Mutations in a minibinder against ribonuclease VapC

The binder covered a surface of ribonuclease VapC, from Cyanophyceae, where helices and neighboring loops present hydrophobic side chains among charged ones. All structures and binding effects described here were computed, and none was measured.

Target sequence: MKILYDTSVLIAALLVEHTSHNLAFPKLELARRGEVKGYISTHSLAEIYAVITRLPQPLRVLPAEAEVAIADLLEYLEPVPLLTQEYQKAIALMTTQKLGGGGIFDAVIAQAALKVEADCILTLNPKDFTRLGDEIAVRVQMPE

Starting binder, 88 residues: MIFLQLRLIAQILAQGPTADQVRRAEAVLDELQEIMDSGEDPSVDRMLRLQRRVKDIFDAVAQGGGPPDPGAAAVRERAEAMVRRARQ

Co-folded model of the target and the binder:
């Protein structure tokens, strides 16, 4: 089984204070244990860094510590980069659905899932993905 | 993930914890050290229970309500040393 982990699930799994931690952490552990093939969009690397280094104190992660946490994720999650044409495909997901704005970053993540033929896009924000069309919607799951 | 738990414990210990909160943090450090020393992969349930204990200590320290334990500094130094070890 091939799972693309959305940023929301990864942040929840990393942070014990997150209300969804108990649901997200076991799902991430499946990838670390090799029970599933786990993927991460390269865009999510930047998002994780941005979020965890700006948490309110005392939760805030220092820049060097965030780098370590992200490197640890990359030990078992395969990063999925997008080239120019693949960004154009992500934009097409948005324009086909007549969507604008910051949802483009969710479309970038969804396109990464299509690129690796992921069976599942695991997210805490399923509507942000299902609105991108039926091909995406059939792959969307929440951690339970 | 052990790295982030150790780091959070070190930060908690800088927030003026009571003696009871320091003892609870030390007990979590003991178990994390055992996991690190064993080299064995801890179960998901064991990690979730540890993470719950860390969260409970964090919540208790954030509420305040007792005299700070001056012994917190030594336990914080221990947690920070464990952070450095876990980065390797």
């Amino acid at each position: 089984m091939k799972i693309l982990y959305d940023t929301s699930v990864l942040i929840a799994a990393l942070l014990v204070e997150h209300t969804s931690h108990n649901l997200a952490f076991p799902k991430l552990e499946l990838a670390r244990r090799g029970e599933v093939k786990g993927y991460i969009s390269t865009h999510s690397l930047a998002e994780i860094y941005a979020v965890i280094t700006r948490l309110p104190q005392p939760l805030r992660v220092l820049p060097a510590e965030a780098e370590v946490a992200i490197a640890d994720l990359l030990e078992y999650l395969e990063p999925v980069p997008l080239l120019t044409q693949e960004y154009q495909k992500a934009i097409a997901l948005m324009t086909t659905q007549k969507l604008g704005g910051g949802g483009i970053f969710d479309a970038v993540i969804a396109q990464a899932a299509l690129k690796v033929e992921a069976d599942c896009i695991l997210t805490l924000n399923p509507k942000d993905f299902t609105r991108l069309g039926d091909e995406i919607a059939v792959r969307v799951q929440m951690p339970e | 993930m052990i790295f982030l738990q150790l780091r959070l414990i070190a930060q908690i210990l800088a927030q003026g914890p009571t003696a009871d909160q320091v003892r609870r943090a030390e007990a979590v450090l003991d178990e994390l050290q055992e996991i690190m020393d064993s080299g064995e992969d801890p179960s998901v349930d064991r990690m979730l229970r540890l993470q719950r204990r860390v969260k409970d200590i964090f919540d208790a320290v954030a509420q305040g309500g007792g005299p700070p334990d001056p012994g917190a500094a030594a336990v914080r130094e221990r947690a920070e040393a464990m952070v450095r070890r876990a980065r390797q």

In the starting model, the binder's first helix lay against target Leu14 and the stretch from Pro58 to Ala69, while its third helix crossed target Glu17, His21 and Phe25. Each trial made one mutation in the parent sequence, meaning the best design up to that point, and was compared with it. Mutations were carried forward only where stated.

In trial 1, Q51L was predicted to bind far worse. Gln51, in the binder's third helix, had rested against target Val16, His21 and Phe25 and hydrogen-bonded to His21. With leucine, the binder could not be placed reliably on the target. Leucine has no polar group to offer a histidine, which may explain the loss.

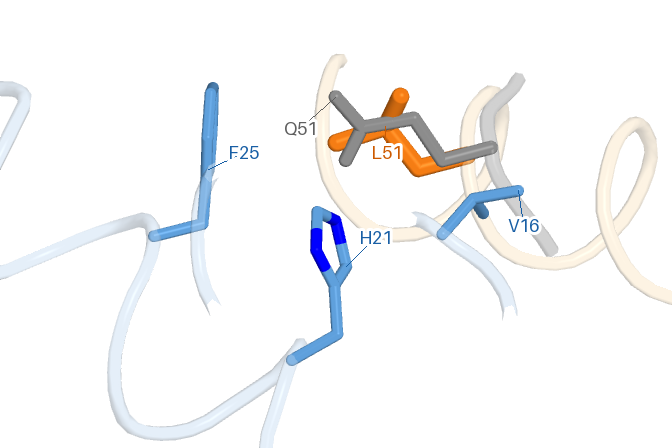
Q51L with target Val16, His21 and Phe25, showing the old side chain in gray, the new one in orange and target residues in blue. Dashes in these pictures mark polar contacts in a single prediction; the text goes by what most predictions agree on, which may be fewer bonds.

Trial 2 made M47V, and predicted affinity decreased sharply. This third-helix position touched target Phe25 with either side chain, although binder Arg7 lost its hydrogen bond to the backbone of target Leu59. The local contacts do not explain so large an effect; possibly the short, branched valine fitted the ring or the helix less well.

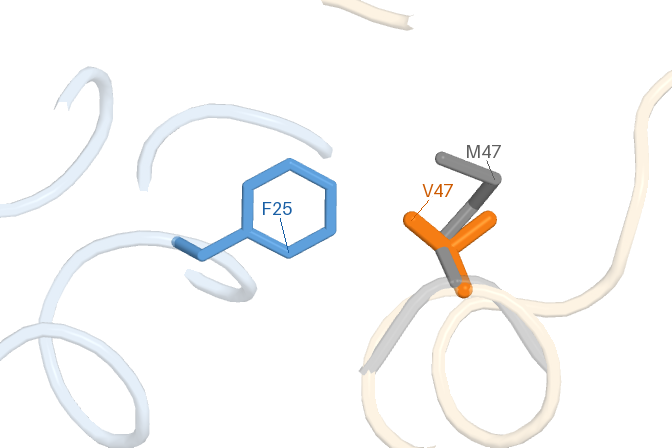
M47V beside target Phe25.

Q51E, in trial 3, was computed to be highly unfavorable. No dependable binding mode remained. Glutamate has nearly the shape of glutamine, but it is charged and lacks the amide's hydrogen-bond donor. Together with the leucine result, this suggests that the site by target His21 and Phe25 prefers a polar but neutral group.

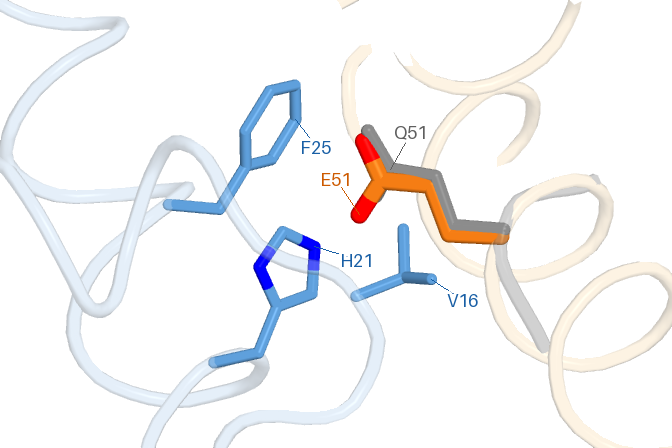
Q51E overlaid on the parent's pose, with target Val16, His21 and Phe25.

With Q11M in trial 4, the binder was predicted to bind more weakly. Gln11, in the first helix, had hydrogen-bonded to the backbone of target Pro58 and Arg60, whereas methionine only leaned on Pro58. Binder Arg7 also lost its bond to the target Leu59 backbone, and binder Phe58 left target Glu17. The target loop's backbone probably favors a polar partner.

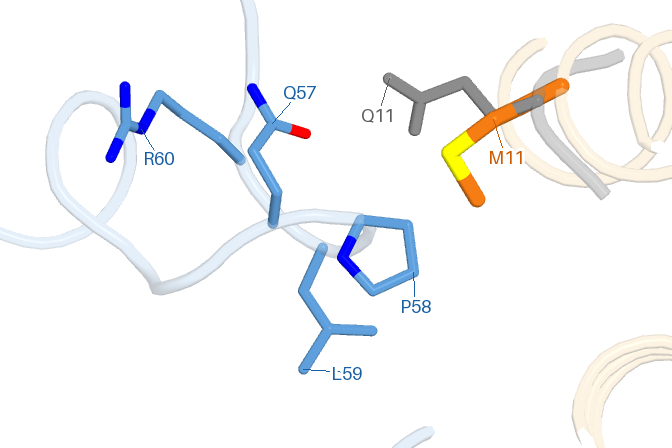
Q11M beside target Gln57, Pro58, Leu59 and Arg60.

Trial 5 introduced L4D, which greatly decreased predicted affinity. Leu4, in the first helix, had nestled against target Leu14 and Ala69, and the aspartate variant found no convincing position. Burying a carboxylate among nonpolar side chains would strip away its water without supplying a partner, a likely reason for the result.

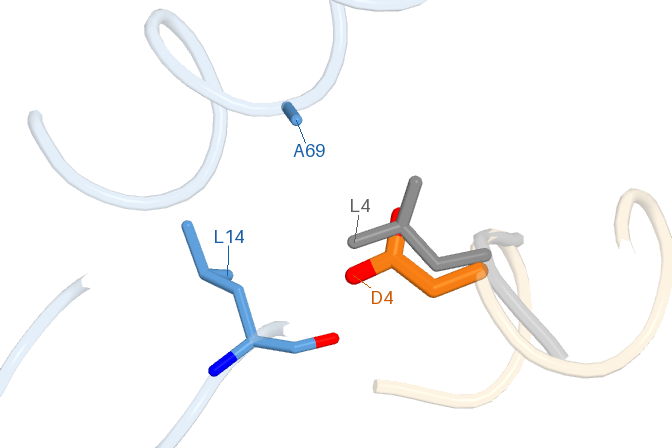
L4D overlaid on the parent's pose, with target Leu14 and Ala69.

In trial 6, R87M was predicted to bind better, and it joined the parent sequence. Arg87, in the fourth helix, had touched target Val68, and methionine lay against Glu65 as well. Nearby, binder Met1 exchanged target Phe25 for Ala69 and Asp72, and binder Phe3 took over from Leu4 against Ala69. An uncharged, flexible chain may suit the valine better, though these neighboring shifts could also have contributed.

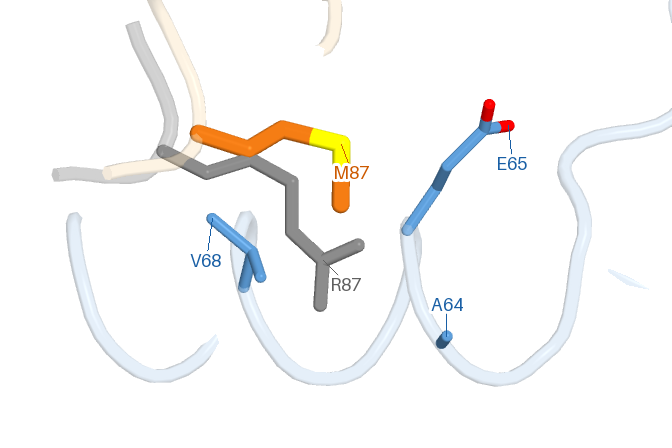
R87M with target Ala64, Glu65 and Val68.

R7L, in trial 7, was predicted to bind much more weakly than this new parent sequence. Arg7, in the first helix, had extended along target Leu62 and Glu65 and formed a salt bridge with the glutamate. Leucine left the binder's placement uncertain, presumably because it supplied neither the reach nor the charge.

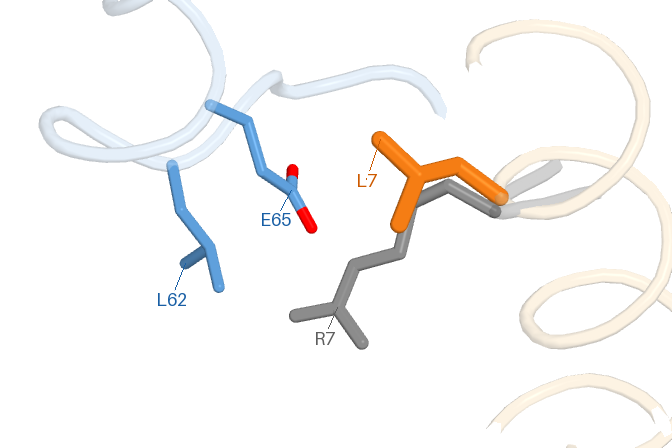
R7L overlaid on the parent's pose, with target Leu62 and Glu65.

Trial 8 tested F58R, which was computed to be strongly unfavorable. Phe58, in the binder's third helix, had covered target Pro58 and Leu59. Arginine left them to form a salt bridge with target Glu17, and among other shifts binder Lys55 lost Glu17 and binder Gln51 lost target Phe25. The new charge pair apparently could not repay the lost nonpolar packing.

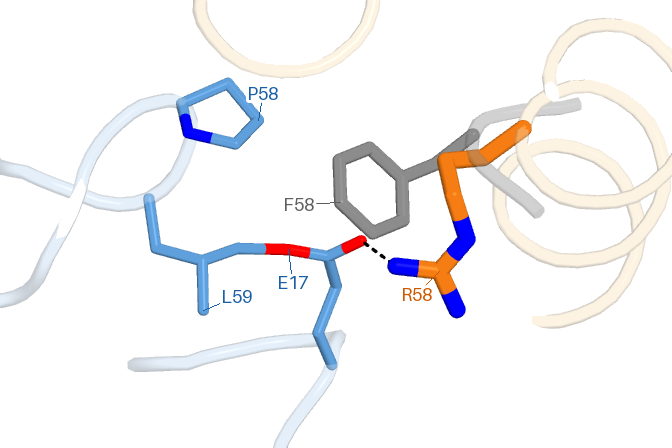
F58R with target Glu17, Pro58 and Leu59.

Q5S, in trial 9, left predicted affinity about the same and was not kept. Gln5, in the first helix, had rested on target Val16, which the shorter serine only grazed. Binder Leu8 and Val54 came into contact with that valine, perhaps making up the difference.

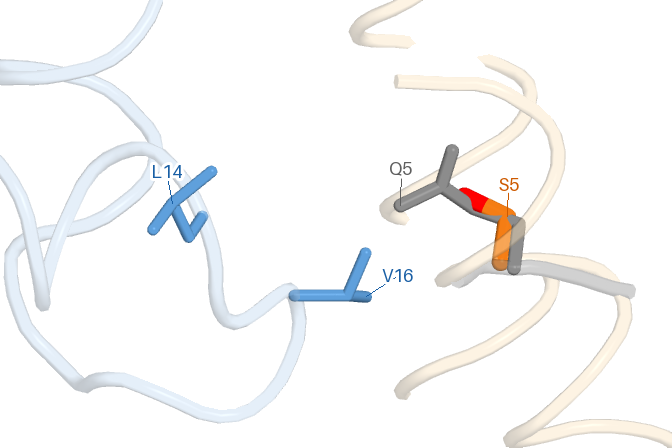
Q5S near target Leu14 and Val16.

Trial 10 made L48V, and the variant was predicted to bind worse. Leu48, in the third helix, had spanned target Asn22 and Phe25, while valine reached only Phe25. Despite some gains elsewhere, binder Val44 lost Phe25 and binder Phe58 lost target Pro58. As at position 47, a shorter, branched side chain seemed a poorer fit.

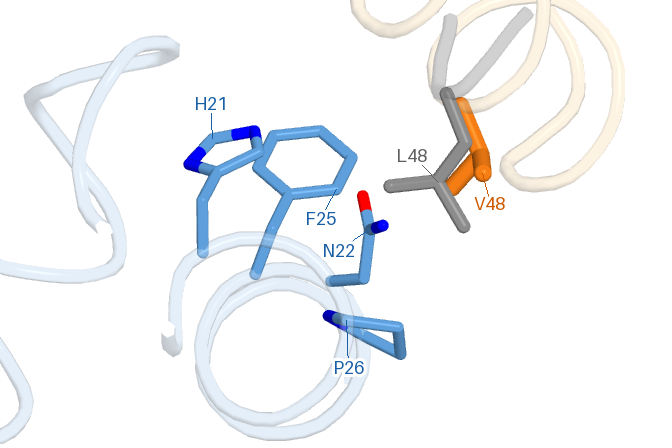
L48V with target His21, Asn22, Phe25 and Pro26.

With L4Y in trial 11, predicted affinity decreased steeply. Binder Leu4 lay against target Leu14 and Val61 in this parent sequence, and tyrosine gave no trustworthy model of the complex. Its ring and hydroxyl may have been too bulky or too polar. Alongside the aspartate result, this points to a site for a medium-sized aliphatic residue.

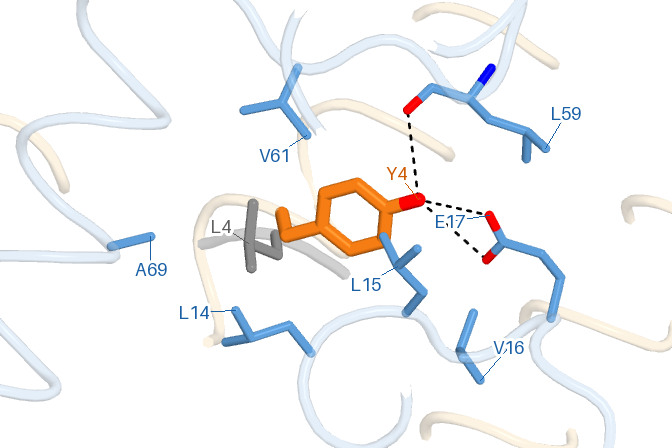
L4Y among target Leu14, Val16, Leu59, Val61 and Ala69.

In trial 12, R7V was predicted to bind far worse. Where arginine had paired with target Glu65 and touched Leu62, valine left the binder without a well-defined position. Like leucine, it cannot form a salt bridge, so hydrophobic contact alone appeared insufficient here.

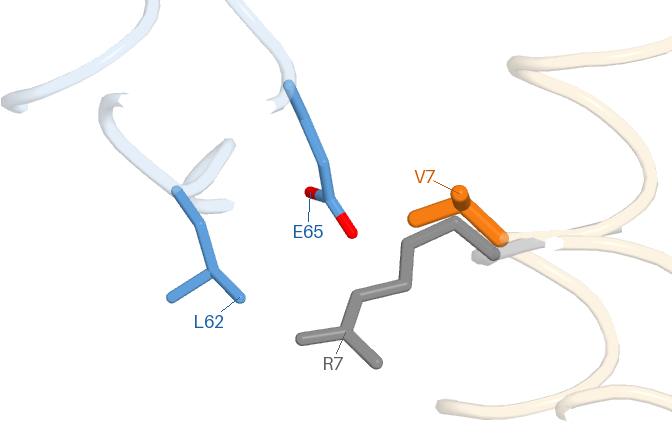
R7V overlaid on the parent's pose, with target Leu62 and Glu65.

R7E, in trial 13, was computed to be very unfavorable. The complex was again too uncertain for its contacts to be read. In the parent's arrangement, glutamate would face the like charge of target Glu65. Every replacement tried for Arg7 removed its positive charge, which was plausibly the shared cause.

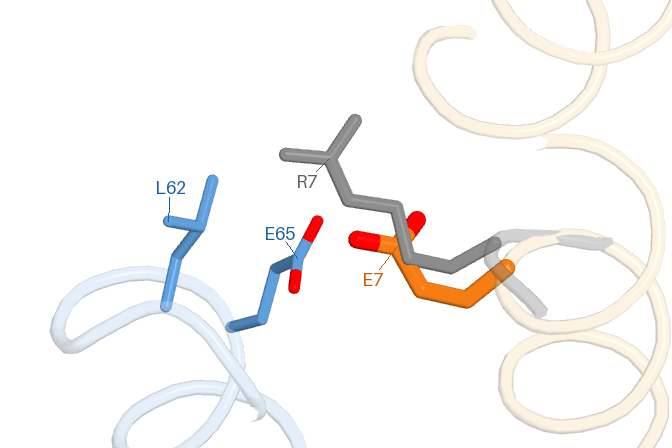
R7E overlaid on the parent's pose, with target Leu62 and Glu65.

Trial 14 introduced K55Y, which was predicted to bind far more weakly. Lys55, in the third helix, had lain against target Glu17. The variant docked differently, with tyrosine touching target Arg32 and hydrogen-bonding to Asp72. Those contacts belonged to another arrangement, and the original one may have needed a flexible, positive side chain near the glutamate.

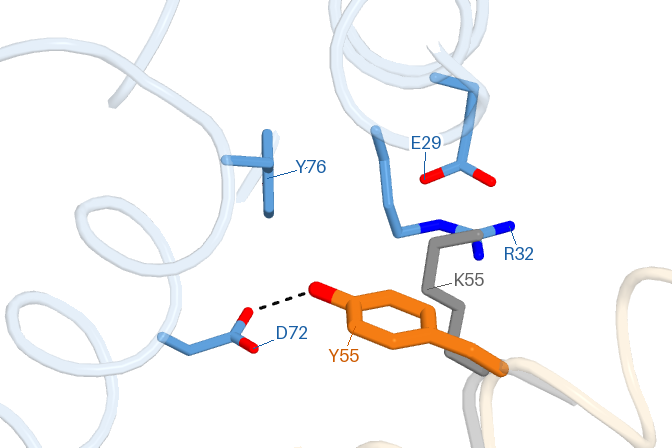
K55Y with the old binder overlaid on the new pose, beside target Glu29, Arg32, Asp72 and Tyr76.

With F3L in trial 15, predicted affinity increased, and the mutation was carried forward alongside R87M. Phe3, in the first helix, had contacted target Glu65, Val68 and Ala69. Leucine kept Glu65 and Val68, and binder Met87 gained target Ala64. The smaller side chain may have let the first and fourth helices settle more comfortably on this target helix.

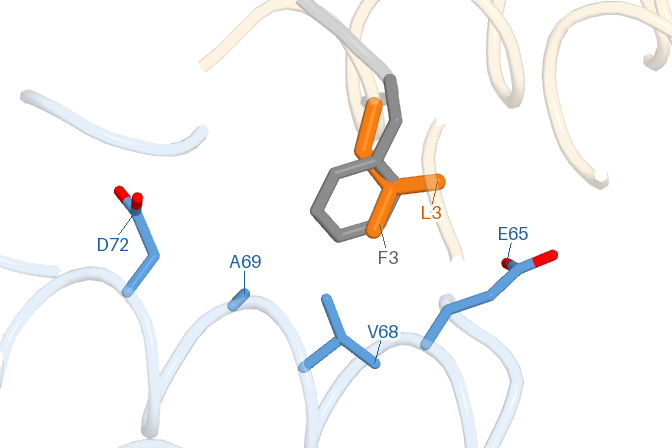
F3L with target Glu65, Val68, Ala69 and Asp72.

In trial 16, F58L was predicted to bind more tightly and was kept. Phenylalanine in this parent sequence touched target Leu59, as did the leucine that replaced it. Binder Leu8 now reached Leu59 too, and binder Met1 gained target Val68. Unlike arginine, leucine preserved the nonpolar contact, and its smaller size perhaps allowed closer packing around it.

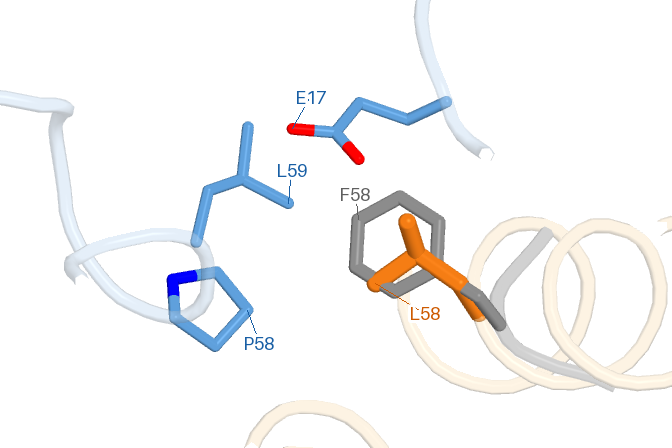
F58L with target Glu17, Pro58 and Leu59.

The best design overall combined F3L, F58L and R87M and was predicted to bind far better than the starting binder, with a confidently modelled interface.

Final sequence: MILLQLRLIAQILAQGPTADQVRRAEAVLDELQEIMDSGEDPSVDRMLRLQRRVKDILDAVAQGGGPPDPGAAAVRERAEAMVRRAMQ

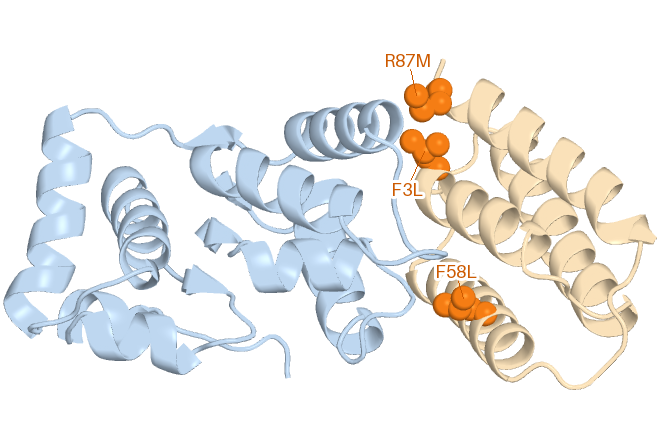
The final complex, with the target in pale blue, the binder in pale orange and the side chains changed by F3L, F58L and R87M as orange spheres.

Taken together, the predictions favored aliphatic packing around a few specific polar contacts. On the binder's first helix, they favored Leu4 against target Leu14 and Val61, and a long, positive Arg7 paired with target Glu65. Glutamine was preferred to methionine at position 11, although its hydrogen bonds to the target backbone were absent from the final model. On the third helix, they favored the neutral amide of Gln51 at target His21, Met47 and Leu48 on target Phe25, and Lys55 beside target Glu17. Leucine was preferred to phenylalanine at binder positions 3 and 58, and methionine to arginine at 87, while position 5 tolerated serine. Binder Asp41 retained salt bridges with target Arg32 and Arg33 but was never varied.

The predictions argued against aspartate or tyrosine at binder position 4, loss of the positive charge at 7, valine at 47 or 48, loss of the amide at 51, tyrosine at 55 and arginine at 58.